# Reading an antibody interface with a BrnT family toxin

The target is a BrnT family toxin from Acidithiobacillus: MIIRRIRWDEQKHQSSLEKHGLDFRDADWVLESHYRLDVPVVRNDEMRLQSFAYVFEVLAVLSLAHAERGEESCIISFRKASAEEREMYHEWLENDFTD

The starting binder is an antibody Fv: VH: QVQLQESGPGLVKPSETLSLTCTVSGFTKKSPSIHWVRQAPGKGLEWLGVIYHRGSTDYNTPFTSRLTISVDTSKNQFSLKLSSVTAADTAVYYCARFRAFGSHHWGQGTLVTVSS VL: EIVLTQSPDFQSVTPKEKVTITCRASQSVYDALHWYQQKPDQSPKLLIKHADELESGIPSRFSGSGSGTDFTLTINSLEAEDAATYYCQQSYDDIRTFGQGTKLEIK

A model of the two together, with the target as the first chain:
Amino acid sequence: MIIRRIRWDEQKHQSSLEKHGLDFRDADWVLESHYRLDVPVVRNDEMRLQSFAYVFEVLAVLSLAHAERGEESCIISFRKASAEEREMYHEWLENDFTD
Amino acid sequence: QVQLQESGPGLVKPSETLSLTCTVSGFTKKSPSIHWVRQAPGKGLEWLGVIYHRGSTDYNTPFTSRLTISVDTSKNQFSLKLSSVTAADTAVYYCARFRAFGSHHWGQGTLVTVSS
Amino acid sequence: EIVLTQSPDFQSVTPKEKVTITCRASQSVYDALHWYQQKPDQSPKLLIKHADELESGIPSRFSGSGSGTDFTLTINSLEAEDAATYYCQQSYDDIRTFGQGTKLEIK
Repeated sequence: MIIRRIRWDEQKHQSSLEKHGLDFRDADWVLESHYRLDVPVVRNDEMRLQSFAYVFEVLAVLSLAHAERGEESCIISFRKASAEEREMYHEWLENDFTD
Repeated sequence: QVQLQESGPGLVKPSETLSLTCTVSGFTKKSPSIHWVRQAPGKGLEWLGVIYHRGSTDYNTPFTSRLTISVDTSKNQFSLKLSSVTAADTAVYYCARFRAFGSHHWGQGTLVTVSS
Repeated sequence: EIVLTQSPDFQSVTPKEKVTITCRASQSVYDALHWYQQKPDQSPKLLIKHADELESGIPSRFSGSGSGTDFTLTINSLEAEDAATYYCQQSYDDIRTFGQGTKLEIK
């Protein structure tokens, strides 16, 4: 069994926890969600994913930015989704024609 | 292509209700989320509110007692009603669709003048 | 409510000069900050999305930067057609807000 490694910058982790009350240790709430929406983005010439999922533990749609390298996930940010992002997420869920 | 078109009376008397319709075409979805924004002559843009795909709404705080946004899903027509209008409500009114990862679309706007 | 304060309110500019417009949010909007251009009698036109993503069809002389509370729109070599009013807009909060606008005129 291969265990996914999750890493982060500790200053970003502490800042995020202070601002949002979301611990990067809980990133699997989004990463392992069956209703996860991934959006590929490029920031500062780095490819990453912005992932969205409704998370029952916090009763909110969460947004997780992460970079994937093999068996390793580098968490960049973890926050509640913006209002516009929630709008996109719920529309995507309702229009599941891709299934 | 997504297209939005505002329509309604261009003149409304003070104390009456301003009523506008936004007709949305070019969607494959049954009920898109639609925003309303207005702009008084010579002034900036003012967000009024949104109706979401399931019919719930959010209204900008100053308008919570006077504003109603609704949808007729059979016609893909969205309505804005603003009650008890005054001259301060004279503005160009826009409907718009804002997307987090995609295009933003605005109607052309319609001027509503509140005058005796 | 998240208040967006733009600076300056008005600027008269010579063509080919660099123009910088700022937008300050009263609290963090992360990267959920967008820039619009509006010409007289026209609908607003999206220029920059998510602080720094240039919209398709917008000239490369436009660029955006910033995150959190401080954002900048830059026009690197002003063209006469860029005379317009510019607005920032945040989409992080359920109650969306616009900045008060920055009017650019050509000298």

The site centres on a helical stretch of the target, A83 to D96, rich in glutamates. Beside it lie strands carrying the hydrophobic V39, V41 and F52 and the positively charged R43 and R79.

Binder residues are marked VH or VL, and unmarked residues belong to the target. Numbering is sequential along each chain and follows no antibody scheme. All structures and binding effects here come from computation, and none has been measured.

## The light chain beside E84

What does VL S91G do? The serine, in CDR-L3, rests against E84 and forms backbone-to-backbone hydrogen bonds with A83 and E84.

The edit is predicted to be beneficial and is carried forward. Glycine keeps the backbone bond to E84. Elsewhere, VH K29 and VH K30 gain contacts along E94 to D96, while VH A100 loses its hydrogen bond to E84. Removing the side chain may let the Fv settle more comfortably against the helix.

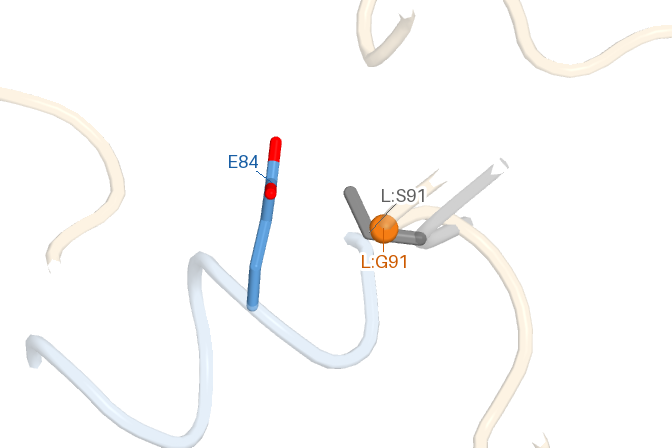
VL S91G beside E84, with the old side chain in gray, the new residue in orange and the target in blue. These views use one predicted model apiece and draw its polar contacts as dashes; some don't hold up in repeat predictions, and the text doesn't count them.

How does a large aromatic side chain fare at the same position? VL G91Y replaces the glycine that meets E84 through its backbone.

The result is a large predicted loss, so glycine stays. Tyrosine lies against S82 and E84 and makes backbone bonds to A83 and E84, yet VH K29 loses its hold on N95 and D96. With glycine ahead of both serine and tyrosine, space here is probably tight, and bulk may shift the whole binder.

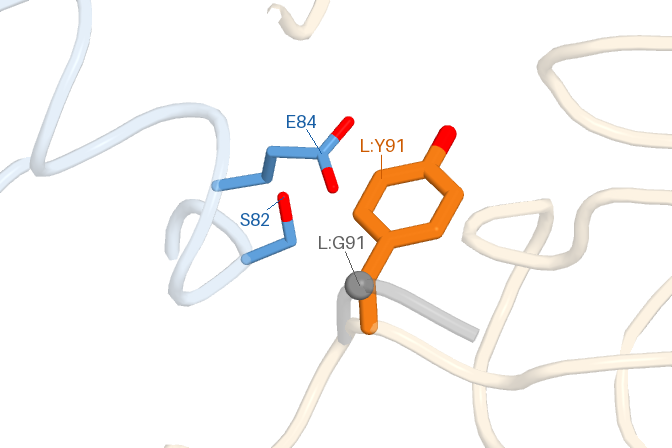
VL G91Y with target residues S82 and E84.

## The edges of the site

Can one positive residue stand in for another in VH R54K? The arginine, in CDR-H2, forms a salt bridge with E94.

This variant is predicted to be neutral and is not kept. Lysine only grazes E94, which suggests that the bridge contributes little. Charge pairs open to water often gain barely more than it costs to dehydrate them.

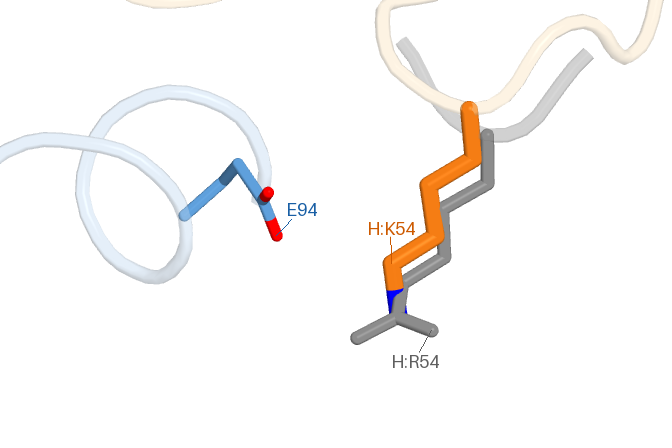
VH R54K near target residue E94.

What happens when VH P32Y and VL Y30D arrive together? The VH proline hardly reaches E91, while the VL tyrosine hydrogen-bonds to H20 and lies against H20 and R79.

Together they give a predicted gain, and both join the best design so far. VH Y32 rests on E91, and hydrogen bonds form from the VH S31 backbone to N95 and from VH S33 to E87. VL D30 only brushes H20 and R79, though its negative charge may suit the nearby arginine. This variant alone cannot show which edit matters.

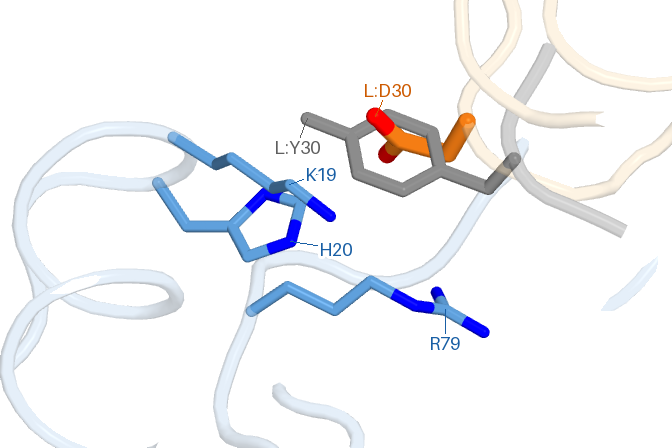
VL Y30D with target residues K19, H20 and R79.

What comes of trading an acid for a hydrophobic side chain in VL E53I? This CDR-L2 glutamate pairs with R43 in the starting design but scarcely contacts it in the best design so far.

The trade is predicted to be beneficial and is kept. Isoleucine packs against R43, the VL H50 backbone gains a hydrogen bond to that arginine, and VL D30 settles against R79. Arginine has a hydrocarbon stem beneath its charged tip, and covering it may be worth more than a loose charge pair.

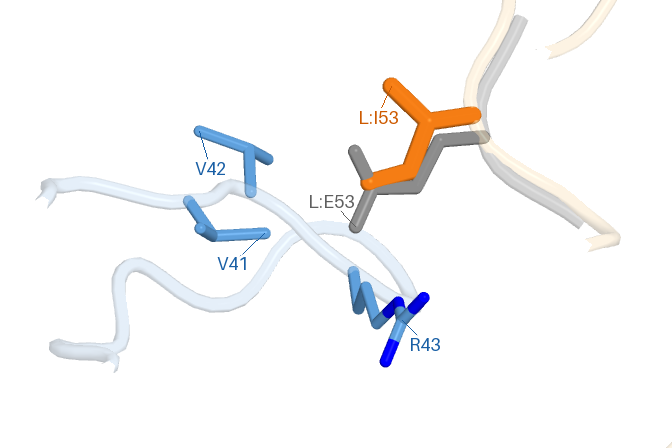
VL E53I with target residues V41, V42 and R43.

## Along the target helix

Does it matter which basic residue CDR-H3 offers the helix? VH R99K replaces an arginine that leans on M88 and forms a salt bridge with E91.

The prediction is essentially unchanged, and arginine stays. Lysine loses the bridge and makes only faint contact with M88, while VH S33 gains a hydrogen bond to E91. That glutamate also pairs with VH R97, so it may have partners to spare.

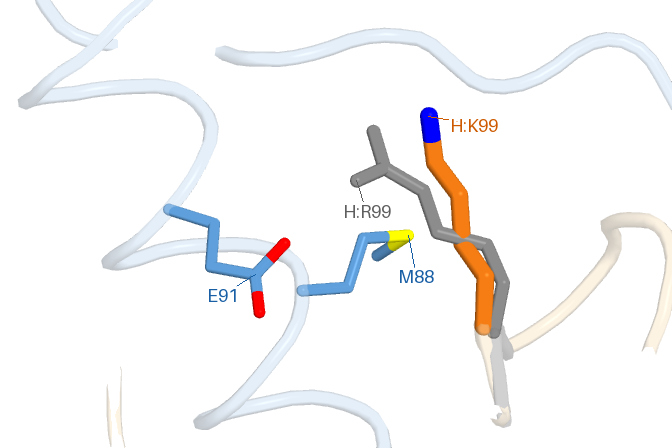
VH R99K with target residues M88 and E91.

And what of VH H53N? The histidine hydrogen-bonds to the backbone of H90 and sits against H90, E91 and E94.

It is predicted to be neutral and is not adopted. Asparagine preserves the hydrogen bond and the contact with E91 but gives up the other packing. A smaller polar group seems able to do the useful part of the ring's work.

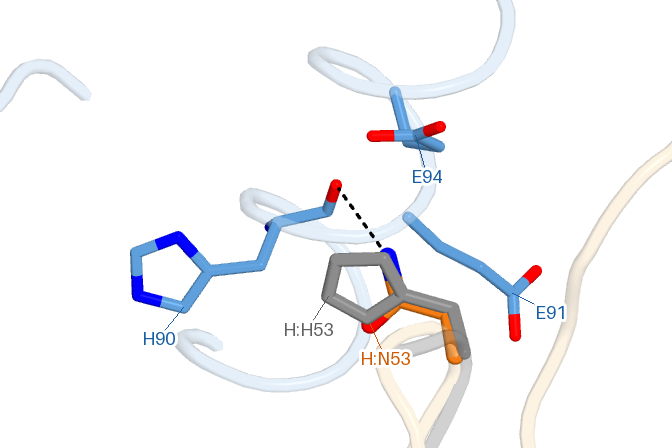
VH H53N with target residues H90, E91 and E94.

What follows from placing a positive charge next to a target glutamate? VH Y52R replaces a tyrosine that lies against E87.

Neither a gain nor a loss is predicted, so tyrosine remains. Arginine keeps the packing and adds a salt bridge to E87, but VH S33 loses its contacts there, and VL D94 ends up near the like charge of E87. The new bridge probably displaces about as much as it adds.

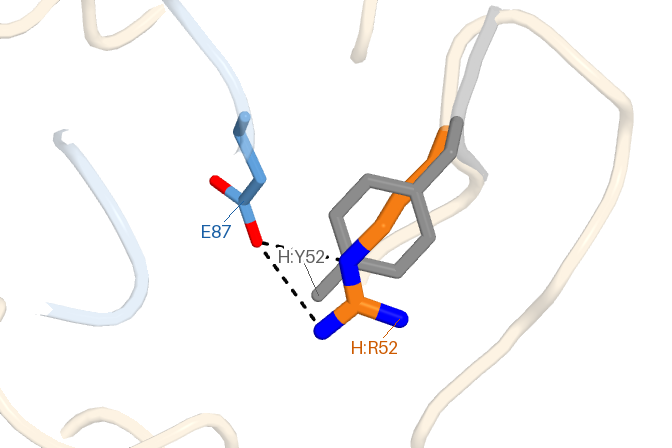
VH Y52R beside target residue E87.

How does the interface respond to VL D94M? The aspartate, in CDR-L3, forms a salt bridge with R86.

The edit is predicted to be neutral and is left behind. Methionine only skims A83 and R86, and VL R96 no longer rests on A83. Like the bridge to E94, this one appears dispensable when removed alone.

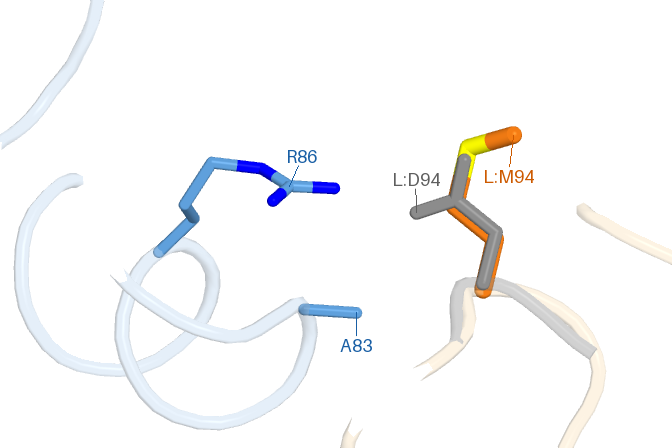
VL D94M with target residues A83 and R86.

What if VH Y32P restores the starting proline? In the best design so far, the tyrosine rests on E91.

The reversal is neutral in the prediction, and tyrosine is retained. Proline hardly meets E91, and the hydrogen bonds from VH S31 to N95 and VH S33 to E87 disappear. This points to VL Y30D as the likelier source of the earlier paired gain, although the background now also includes VL E53I.

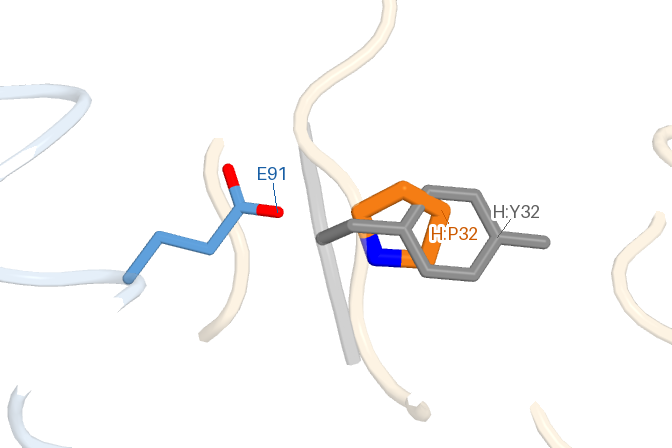
VH Y32P near target residue E91.

What does proline do in CDR-L3, as VL Y92P? The tyrosine it replaces makes a backbone-to-backbone hydrogen bond with A83.

Here proline is predicted to be strongly deleterious, and it is rejected. The bond to A83 gives way to a backbone hydrogen bond to R86. Across the interface, VH K29 and VH K30 lose contacts with N95, and VH Y32 leaves E91, though some new contacts appear. Proline's ring restricts the backbone, so it may reshape the loop and alter how the Fv sits.

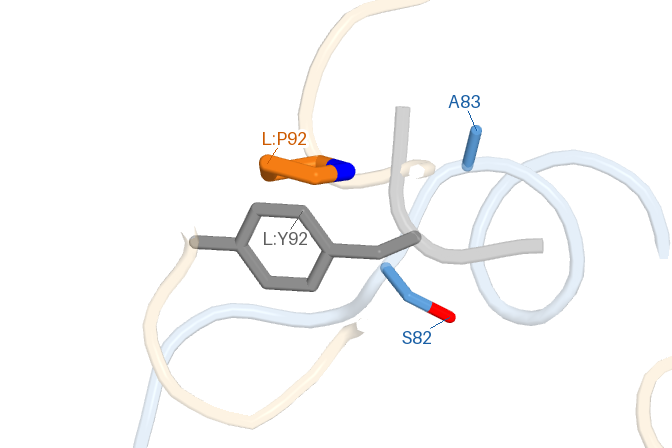
VL Y92P with target residues S82 and A83.

How does a small polar residue compare with the tyrosine lying against E91? The edit is VH Y32N.

The two come out about level in the prediction, so nothing is carried forward. Asparagine makes little contact with E91, VH S33 switches its hydrogen bond from E87 to E91, and VH K30 loses its bond to N95. Since tyrosine, proline and asparagine fare alike, this position seems permissive.

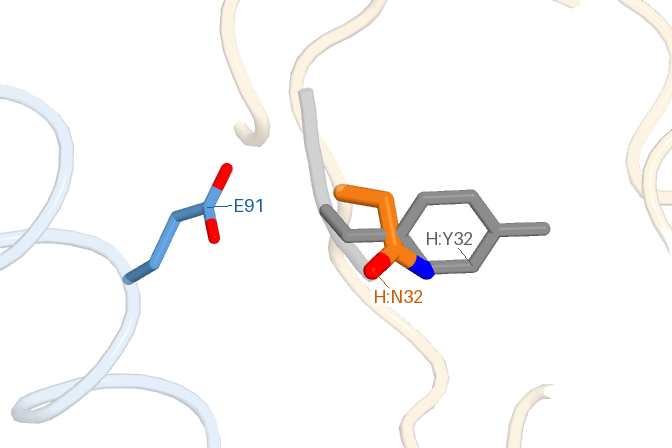
VH Y32N near target residue E91.

## Charged and polar contacts around the site

What happens when VH R54N removes a charge altogether? The arginine is still paired with E94.

This too is predicted to be neutral, and arginine stays. Asparagine has no lasting contact with the target, while VH K29 gains a salt bridge to E91. That may offer some compensation, but the lysine and asparagine variants together suggest that the bridge to E94 is optional.

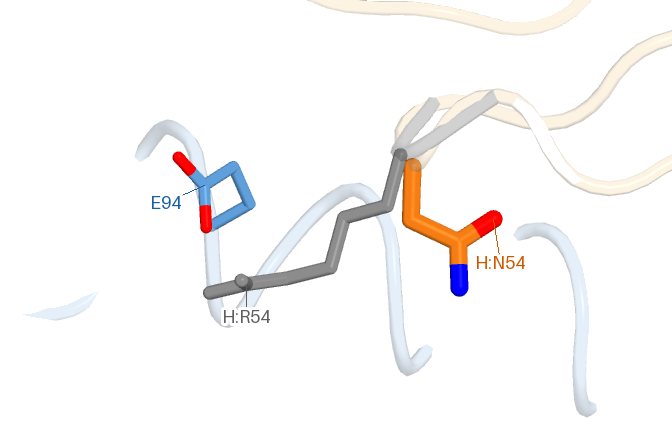
VH R54N near target residue E94.

How do VL D31K and VL R96S fare as a pair? The aspartate forms salt bridges with R43 and R79, though it sits near the like-charged E85. The arginine rests on A83 and pairs with E87.

The pair brings a predicted loss, and neither edit is kept. VL K31 puts a positive charge near R43, VL S96 makes no stable target contact, and VL H34 loses its packing against E84. Repulsion and lost salt bridges are both plausible causes, but the loss cannot be assigned to either edit alone.

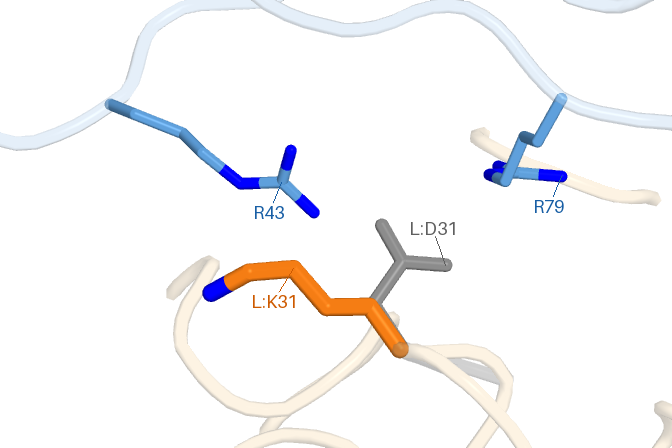
VL D31K with target residues R43 and R79.

What does glutamine do in VL Y92Q? The tyrosine again starts with its backbone bonded to that of A83.

The variant is predicted to be neutral and is not taken up. Glutamine preserves that bond and also lies against S82. Set beside the proline result, this suggests that the position depends on backbone geometry and has little need of an aromatic ring.

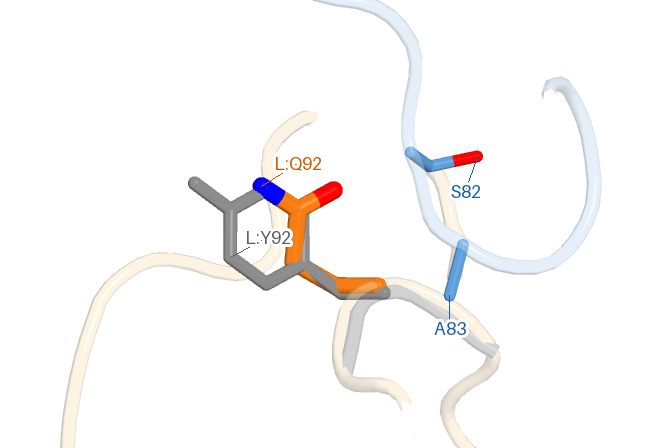
VL Y92Q with target residues S82 and A83.

What is the effect of removing a CDR-H1 side chain with VH S31G? The serine hydrogen-bonds to N95 through its backbone.

No appreciable change is predicted, and serine stays. Glycine makes the same bond, so the serine hydroxyl probably adds little.

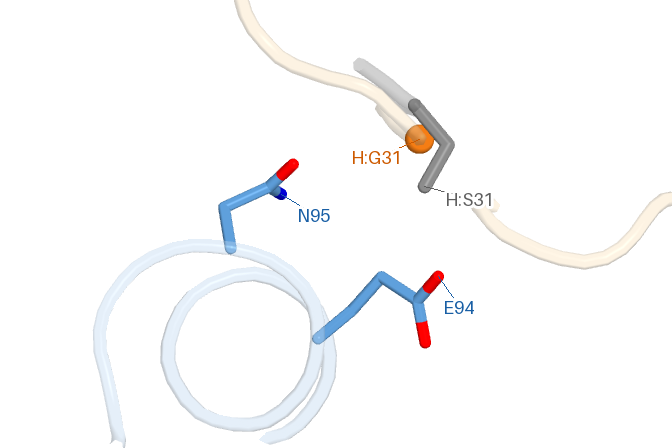
VH S31G with target residues E94 and N95.

## The interface as a whole

The best design overall carries VH P32Y, VL Y30D, VL E53I and VL S91G, and shows a large predicted gain over the start: VH: QVQLQESGPGLVKPSETLSLTCTVSGFTKKSYSIHWVRQAPGKGLEWLGVIYHRGSTDYNTPFTSRLTISVDTSKNQFSLKLSSVTAADTAVYYCARFRAFGSHHWGQGTLVTVSS VL: EIVLTQSPDFQSVTPKEKVTITCRASQSVDDALHWYQQKPDQSPKLLIKHADILESGIPSRFSGSGSGTDFTLTINSLEAEDAATYYCQQGYDDIRTFGQGTKLEIK

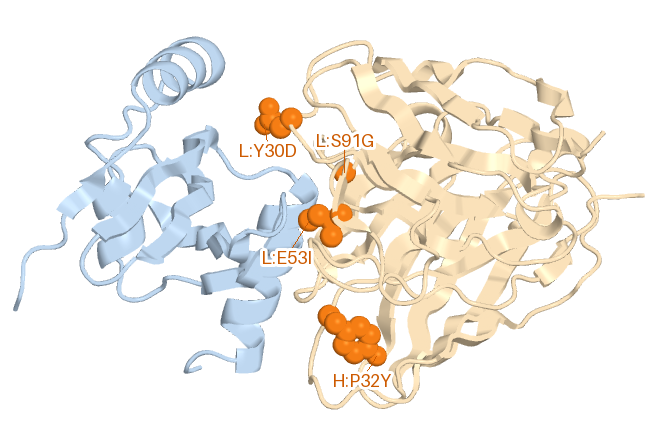
The final complex, with the target in pale blue, the binder in pale orange and side chains that differ from the start as orange spheres.

The predictions favor a binder whose CDR-L3 backbone sits closely against A83 and E84. That means glycine at VL 91 and a residue at VL 92 that preserves the backbone bond, such as tyrosine or glutamine. Around R43 and R79, they favor isoleucine at VL 53 and probably aspartate at VL 30. They also favor keeping VL D31 and VL R96, each facing opposite charge, although these are tested only together.

In the modelled complex, VH F101 covers V39, V41 and F52, VH H35 bonds to E87, and VH R97 pairs with E91, but no variant tests their importance. VH 31, 32, 52, 53, 54 and 99 and VL 94 tolerate the individual edits tried, even when a salt bridge is added or removed. The choices to avoid are a bulky residue like tyrosine at VL 91, proline at VL 92, and reversing the charge at VL 31 while removing it at VL 96.